# Substitutions in an antibody Fv directed at a SUI1 domain-containing protein

The target was a SUI1 domain-containing protein from Heterotrichida, possibly a single domain of it.

Target sequence: MSFGNSIVDDLEETTNTTNYVHVRIQKRNKRKCLTLIEGMPTDIDLKKVLKYFKKAFSCNGTIVINPETEEKIIQLTGDNRKEVEKFLKEEYIVPENCVKVHGT

Starting Fv, with heavy (H:) and light (L:) chains each numbered sequentially: VH: EVQLVESGGGLVQPGGSLRLSCAASGFTFSKYNMNWVRQAPGKGLEWVSYIYHILEFSYYADSVKGRFTISRDNAKNSLYLQMNSLRAEDTAVYYCAREYRKASGNVLIIYFDYWGQGTLVTVSS VL: DIVMTQSPLSLPVTPGEPASISCRSSQSLVNYGGQSALDWYLQKPGQSPQLLIYLASNRDSGVPDRFSGSGSGTDFTLKISRVEAEDVGVYYCMQNLIGSTFGQGTRLEIK

Modelled complex:
């Protein structure tokens, strides 16, 4: 573990925030929303992850590209934030502290 | 105790096919990602293929893509490698290897913690 | 495509003396958590490979403390403070950041 409690270590923690998988909600209206997943590891086949999510969460989805960053984003129908977080942590896709769920 | 036992190696002609098996015991096989790694006689280790336990997807080294298929049967605790269109350069000892994968806090640990004894595949006229 | 380059490829060592093996990657191996995704394996004669070091510097259980790993990013070193006869074999570094790739191997022999 390379992290400590110094001021320098605090700066290193801030730098590490750029290495997150972000799980967000985007509301379409009062009753419908999308789950957006950004920052997935590049060595993971996102099409297969999407296929698994659609089956496991009984939802639809697609992969879209952020026009500013060109990053691929998994988009799921409905609020699947809890299910996505569970998958990422239980399958050890990334370190636990690198999963950020937004929009509580 | 974790054990991995490969089988199915042998002599085959170029263009031929073989199917390798890896019998797993001593752990919950369906919870682990699995790999094939090969070593040509007198040469170094070369990763060949990877199969995920939950997503049922696989990755292949460029040298074998399109010719080899990794698969698993969780009910039989078995990993397979179907090798088609075999070439002389596929001659090697083939190992199955278990991926250790854990995450805690900011740390992600991945390595191959158990290896079988290997099975020899010889591709020769 | 991450290329792993080891040096030297052949390393004859007098028993009791130190040994040092270098491994260089074509790109940074730093993962999401800030660790370097670099392992060291030893393959003793006639045996399957076994893990020595993970995340560049952490010894696996049962590995003697004369083995130490260091480095980060792209440059890594495995050191043996005092080589013993049982240390003979081929040492491989392996990256596991994007798939898996082994170095060419370093054959350590007693001279």
């Amino acid at each position: 573990m390379s992290f400590g409690n110094s001021i320098v270590d605090d700066l290193e923690e801030t730098t590490n925030t750029t290495n997150y998988v972000h799980v967000r909600i985007q509301k379409r209206n009062k009753r419908k929303c999308l789950t957006l997943i950004e920052g997935m590891p590049t060595d993971i086949d996102l099409k297969k992850v999407l296929k698994y999510f659609k089956k496991a969460f009984s939802c639809n989805g697609t992969i879209v590209i952020n026009p500013e960053t060109e990053e691929k984003i998994i988009q799921l129908t409905g609020d699947n934030r809890k299910e996505v977080e569970k998958f990422l942590k239980e399958e050890y896709i990334v370190p636990e502290n690198c999963v950020k769920v937004h929009g509580t | 105790e974790v054990q991995l036992v490969e089988s199915g190696g042998g002599l085959v002609q170029p263009g031929g096919s073989l199917r390798l098996s890896c019998a797993a015991s001593g752990f919950t096989f369906s919870k682990y990602n699995m790999n094939w790694v090969r070593q040509a006689p007198g040469k170094g280790l070369e990763w060949v293929s990877y199969i995920y336990h939950i997503l049922e997807f696989s990755y292949y080294a460029d040298s074998v893509k399109g010719r080899f298929t990794i698969s698993r049967d969780n009910a039989k605790n078995s990993l397979y490698l179907q090798m088609n269109s075999l070439r002389a350069e596929d001659t090697a000892v083939y190992y199955c290897a278990r991926e250790y994968r854990k995450a805690s806090g900011n740390v992600l640990i991945i390595y191959f913690d158990y290896w079988g004894q290997g099975t020899l595949v010889t591709v020769s006229s | 495509d991450i290329v792993m380059t080891q040096s030297p490829l052949s390393l004859p060592v007098t028993p009791g003396e130190p040994a040092s093996i270098s491994c260089r990657s074509s790109q940074s191996l730093v993962n999401y958590g800030g660790q370097s995704a670099l392992d060291w394996y030893l393959q003793k004669p006639g045996q399957s490979p076994q893990l020595l070091i993970y995340l560049a510097s952490n010894r696996d259980s049962g590995v003697p403390d004369r083995f130490s790993g260091s480095g980060s990013g792209t440059d890594f070193t495995l050191k043996i403070s005092r080589v013993e006869a049982e240390d003979v074999g081929v040492y491989y570094c392996m990256q596991n950041l994007i798939g898996s790739t082994f170095g060419q191997g370093t054959r350590l022999e007693i001279k």

All structures and binding outcomes reported here were computed, not measured.

## CDR-H2 and CDR-L1

Step 1 changed F to Y at position H:57 and S to Y at H:58, and predicted binding was essentially unchanged. H:Y57 lay against target K48 as phenylalanine had, and the H:Y58 backbone hydrogen-bonded to that lysine. Light-chain packing grew, but H:L55 lost target F87. The starting design remained the baseline.

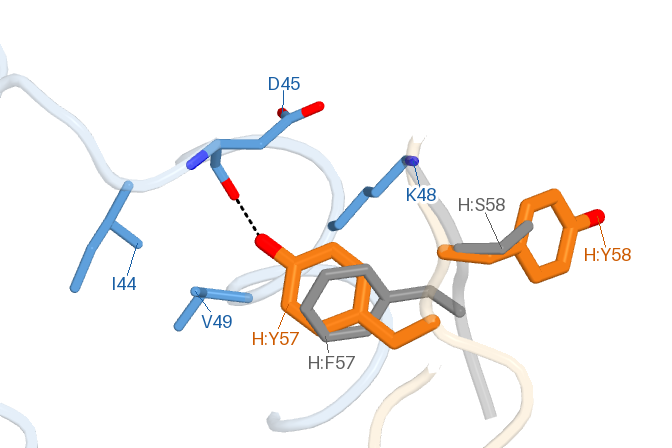
F to Y at H:57 and S to Y at H:58 near target D45 and K48, with the old binder overlaid on the new pose (old side chains gray, new orange, target blue). In every panel, a dashed line is a polar contact in that particular model; some don't hold up in repeat predictions, and the text doesn't count them.

In step 2, Y to D at position L:32 was predicted to destabilize the complex greatly. The tyrosine had rested on target N19, Y20, P41, V94 and C98 and hydrogen-bonded to the G39 backbone. No reliable pose emerged, plausibly because a small, charged side chain suited this largely nonpolar patch poorly.

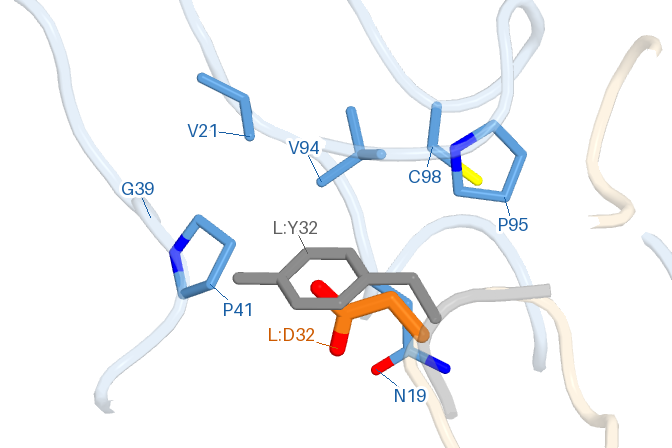
Y to D at L:32, overlaid on the earlier pose beside target N19, P41 and V94.

Step 3 combined Y to H at position H:52, L to Y at H:55 and Y to D at L:32, and predicted binding fell sharply. H:Y52 had grazed target E91 and I93, while H:L55 had contacted target Y52 and F87. The variant could not be placed reliably, which L:D32 alone could explain.

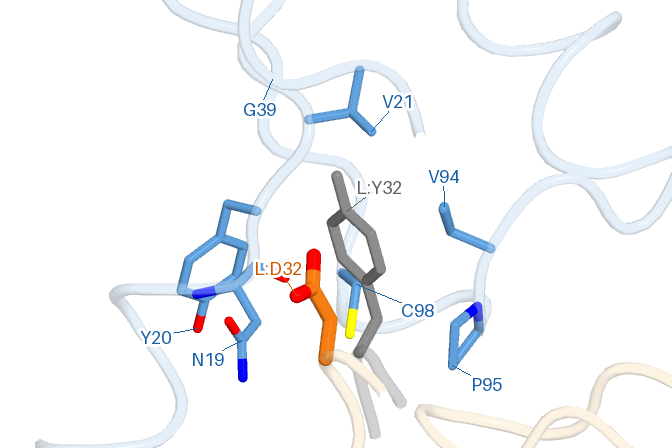
Y to D at L:32, overlaid on the earlier pose near target Y20, V94 and C98.

Step 4, H to R at position H:53, improved the modelled interface. Histidine had hydrogen-bonded to target E91. The longer, positively charged arginine formed a salt bridge with it and reached the E90 backbone, a likely source of the gain. H:Y50 and L:G99 also gained hydrogen bonds to target D43. This design became the baseline.

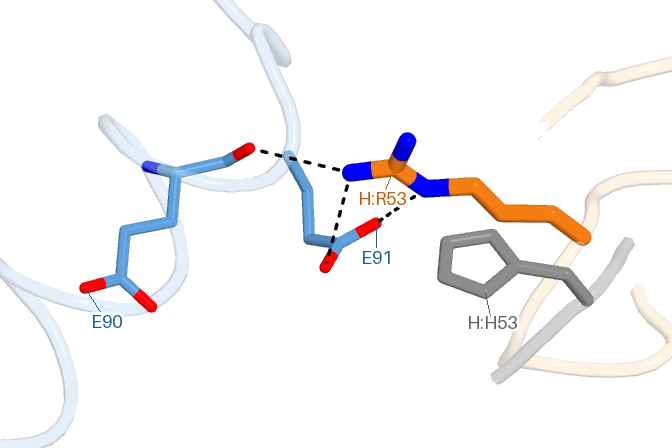
H to R at H:53 with target E90 and E91.

Step 5 introduced L to I at position H:55, G to F at L:33 and G to A at L:99; predicted binding was reduced. In a shifted pose, L:F33 covered target P41, V94, P95 and C98. However, H:I55 lost target Y52 and F87, and L:A99 lost the bond to target D43. The new packing apparently did not compensate.

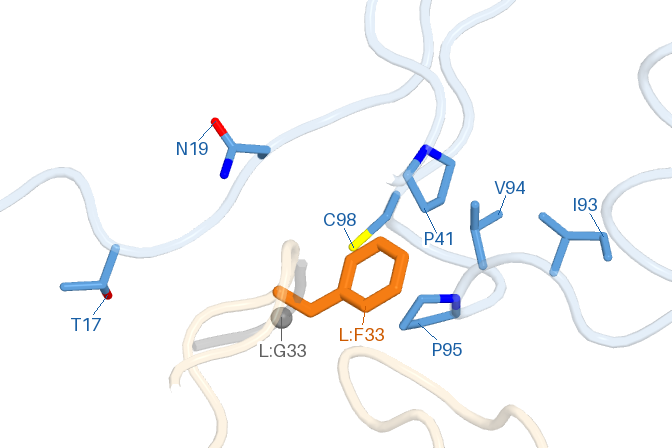
G to F at L:33 near target P41, V94 and P95, with the old binder overlaid on the new pose.

## Around target D43, K48 and Y92

With Y to K at position H:50, F to H at H:57 and R to T at H:101 in step 6, the modelled interface deteriorated severely. The original residues had, respectively, hydrogen-bonded to target D43, lain against I44 and K48, and engaged the backbone and side of Y92. Without a dependable pose, the loss could not be apportioned.

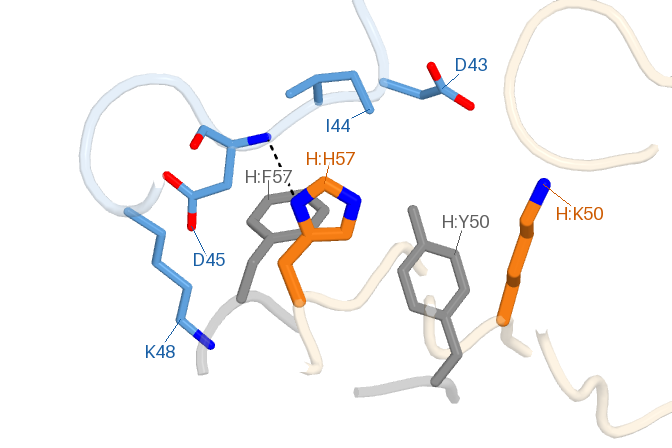
F to H at H:57 and Y to K at H:50 near target D43, I44 and K48.

Step 7 changed F to W at position H:57, R to T at H:101 and V to A at H:107, greatly reducing predicted binding. The pose was again uncertain. H:V107 had only brushed target P95, so extra bulk at H:57 or loss of the arginine's hold on target Y92 seemed likelier causes, though neither was isolated.

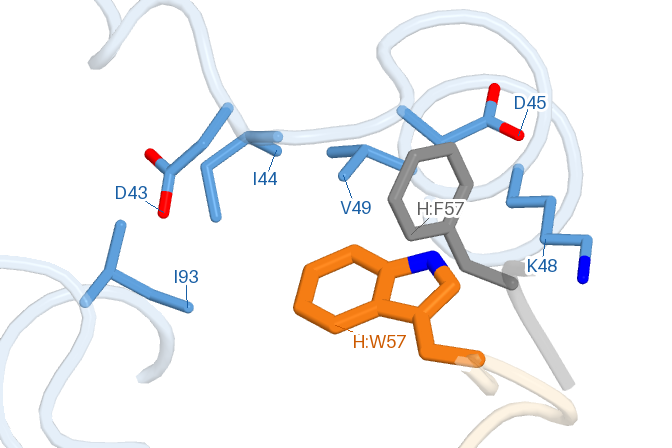
F to W at H:57 near target I44, K48 and V49.

In step 8, L to Y at position H:55 with F to R at H:57 was predicted to destabilize the complex strongly. No trustworthy pose was found. The substitutions may have put a hydroxyl into the nonpolar site at target Y52 and F87, and a positive charge beside target K48.

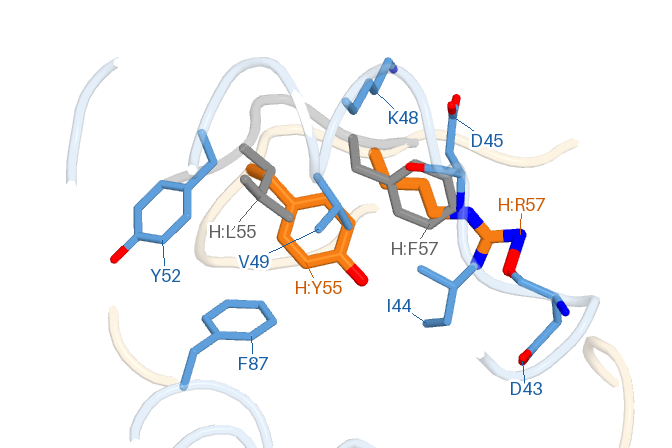
F to R at H:57 and L to Y at H:55 near target K48, Y52 and F87.

Step 9, F to D at position H:57, reduced predicted binding. Aspartate kept contact with target K48 but not I44, the pose moved, and L:G99 lost its bond to target D43. Repulsion from target D43 and D45 may have contributed.

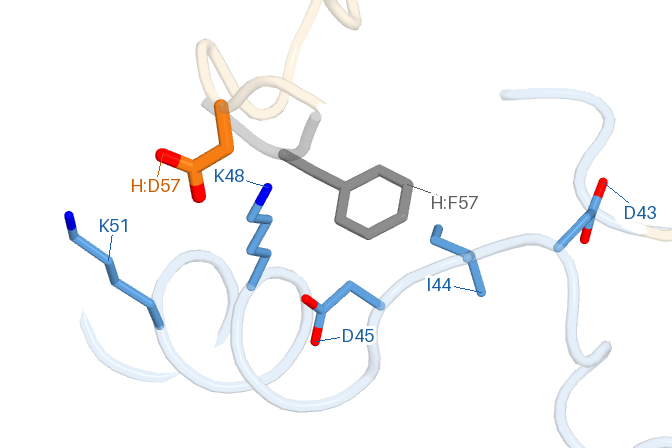
F to D at H:57 with target D43, D45 and K48.

## CDR-H3 and the light-chain loops

Step 10 made K to I at position H:102, Y to V at L:32 and G to N at L:99, and the modelled interface deteriorated markedly. H:K102 had leaned on target Y92, and the L:G99 backbone had bonded to target D43. The variant had no reliable pose, but valine was probably too small to replace the L:32 ring.

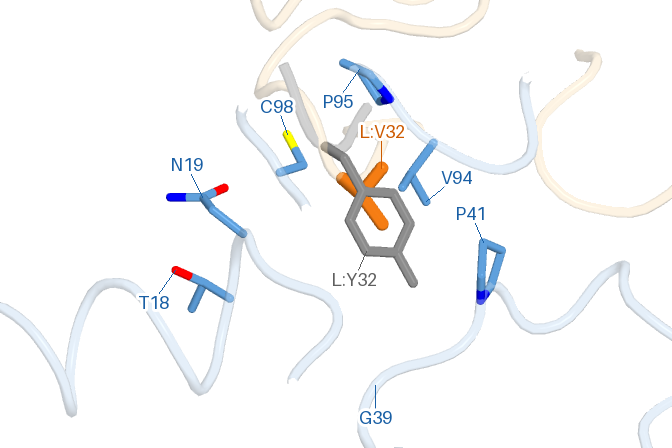
Y to V at L:32 near target N19, P41 and V94.

Step 11 combined Y to R at position H:59, V to I at H:107 and L to F at L:97; predicted binding declined. Packing between H:59 and target D43 faded, while the other two positions stayed peripheral. H:G105 also lost a hydrogen bond to target E96. Either loss could have mattered.

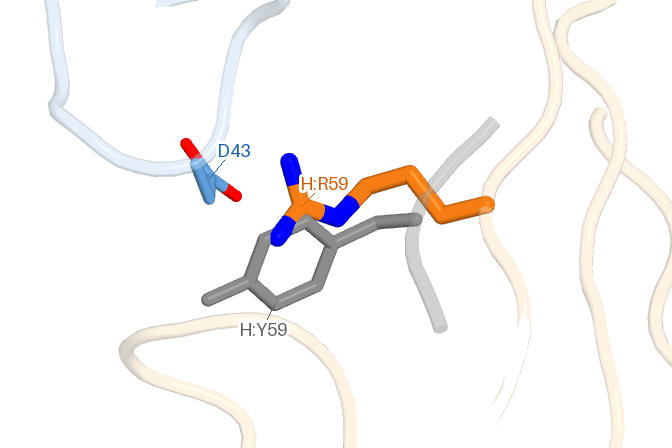
Y to R at H:59 beside target D43.

In step 12, S to I at position H:104, G to N at H:105 and N to K at H:106 greatly reduced predicted binding. The CDR-H3 tip lost its backbone pairing with target E96 and N97 and the bond from H:N106 to N97. This suggested that the tip served as an anchor.

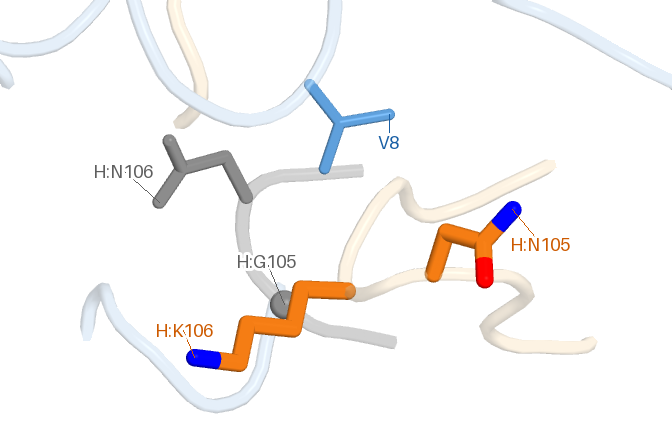
G to N at H:105 and N to K at H:106 with target V8, the old binder overlaid on the new pose.

## The nonpolar patches at target Y52 and P41

Step 13 paired L to F at position H:55 with F to Q at H:57 and was predicted to stabilize the complex. H:F55 kept target Y52 and F87 and added V49. H:Q57 gave up target K48 but hydrogen-bonded to the D43 and D45 backbones. A larger hydrophobe and a neutral amide each appeared to suit their sites, although their contributions were not separated. Both joined H:R53 in the baseline.

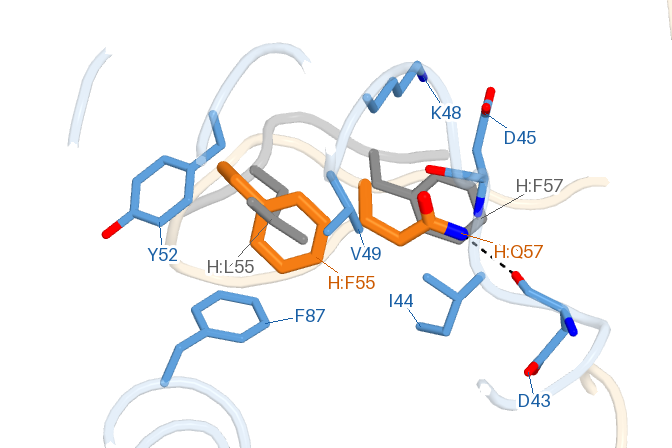
F to Q at H:57 and L to F at H:55 with target D43, D45, V49, Y52 and F87.

After Y to Q at position L:32 in step 14, the modelled interface deteriorated. Glutamine retained target N19 and the G39 backbone bond but lost Y20, P41, V94 and C98. Ring packing therefore seemed more important than that hydrogen bond.

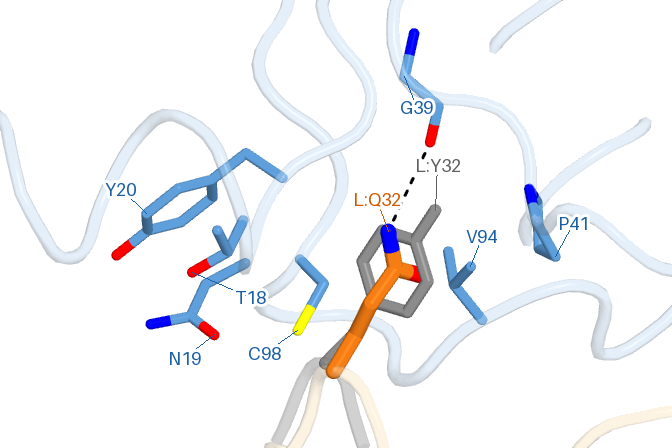
Y to Q at L:32 near target N19, G39 and P41.

Step 15, I to V at position H:54, left predicted binding about the same. Valine contacted target Y52 and E91 just as isoleucine had, so the extra carbon appeared dispensable. The baseline kept isoleucine.

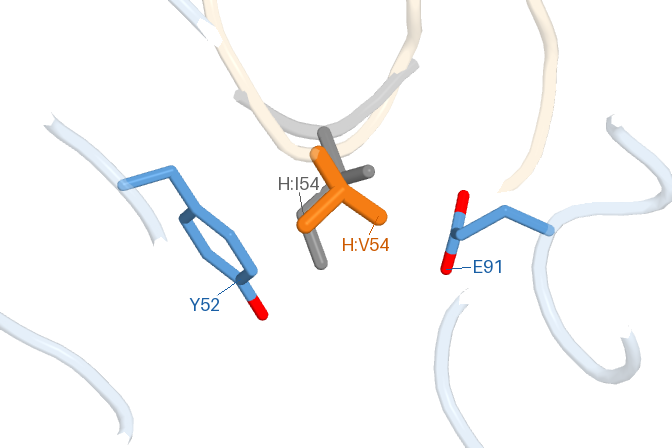
I to V at H:54 with target Y52 and E91.

In step 16, Y to F at position H:50 and F to H at H:55 were predicted to destabilize the complex severely. Lacking the hydroxyl, H:F50 no longer bonded to target D43, and the more polar H:H55 lost target V49, Y52 and F87. CDR-H3 also lost contacts with target Y92 and N97, suggesting wider disruption.

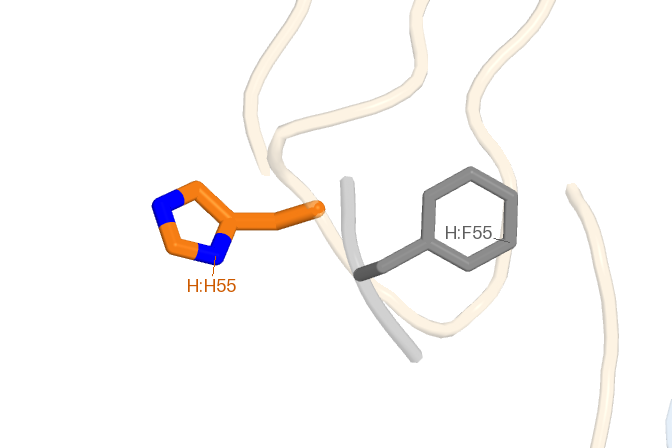
F to H at H:55, with the old binder overlaid on the new pose and no target residue near enough to draw.

## The CDR-H3 tip with CDR-H2 and CDR-L1

Step 17 changed Q to D at position H:57, G to P at H:105 and Y to F at L:32, and predicted binding was reduced. H:D57 lost the bonds to the target D43 and D45 backbones. H:P105, which has no backbone NH, kept its bond to target N97 but not E96. L:F32 preserved the ring packing, making the heavy-chain substitutions the likelier causes.

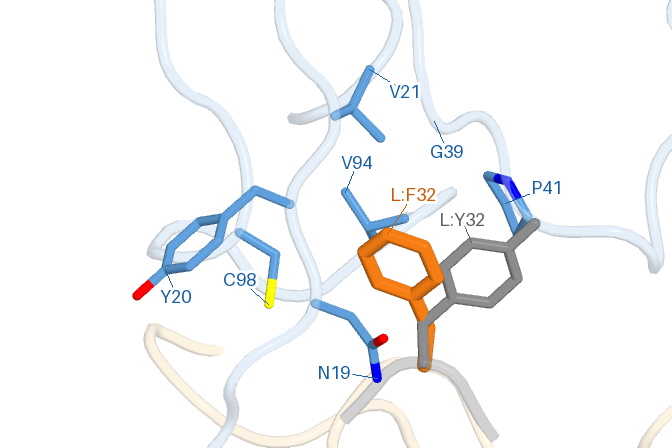
Y to F at L:32 near target Y20, V21 and P41, with the old binder overlaid on the new pose.

Step 18 introduced Y to F at position H:52, G to K at H:105 and Y to F at L:32, and the modelled interface improved. H:F52 kept target I44 but lost I93, and H:F55 gained I44. H:K105 preserved backbone pairing with target E96 and N97, while H:S104 added a backbone bond to E96. L:F32 lost the bonds to target G39 and M40 but extended its packing to V21. No single substitution could be credited, and all three entered the baseline.

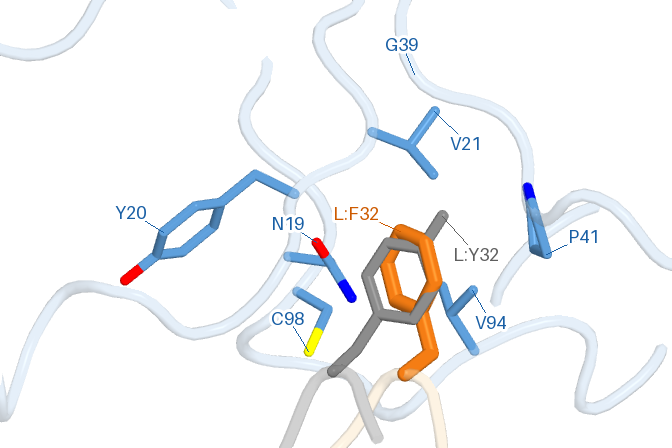
Y to F at L:32 with target Y20, V21, P41 and V94.

## The whole interface

The step 18 design was the best overall, with predicted binding greatly improved over the start. It carried H:F52, H:R53, H:F55, H:Q57, H:K105 and L:F32.

Final sequence: VH: EVQLVESGGGLVQPGGSLRLSCAASGFTFSKYNMNWVRQAPGKGLEWVSYIFRIFEQSYYADSVKGRFTISRDNAKNSLYLQMNSLRAEDTAVYYCAREYRKASKNVLIIYFDYWGQGTLVTVSS VL: DIVMTQSPLSLPVTPGEPASISCRSSQSLVNFGGQSALDWYLQKPGQSPQLLIYLASNRDSGVPDRFSGSGSGTDFTLKISRVEAEDVGVYYCMQNLIGSTFGQGTRLEIK

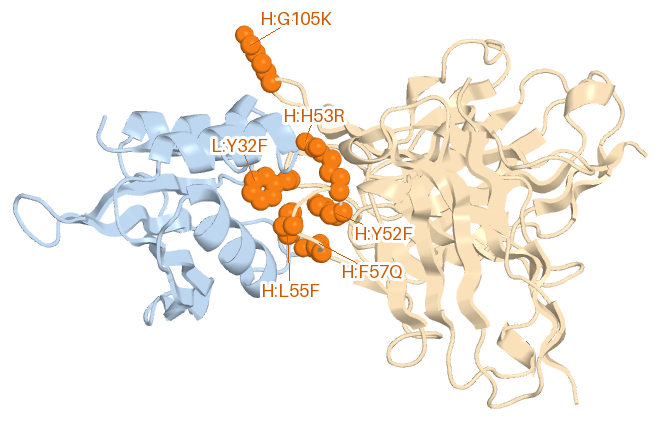
The final complex, with the target pale blue, the binder pale orange and side chains differing from the start as orange spheres.

The predictions favored aromatic rings on two largely nonpolar patches: phenylalanine or tyrosine at L:32 against target Y20, P41, V94 and C98, and phenylalanine at H:55 against target V49, Y52 and F87. They also favored arginine at H:53 opposite target E91 and, alongside H:F55, glutamine at H:57 for the target D43 and D45 backbones. Isoleucine or valine served at H:54. The favored designs retained H:Y50, H:R101 against target Y92, and a CDR-H3 tip paired with target E96 and N97, where H:105 could be glycine or lysine.

The predictions disfavored nonaromatic residues at L:32 and aspartate at H:57. On the weaker evidence of combined substitutions, they also disfavored polar rings at H:55, proline at H:105, and replacement of H:Y50, H:R101, H:N106 or L:G99.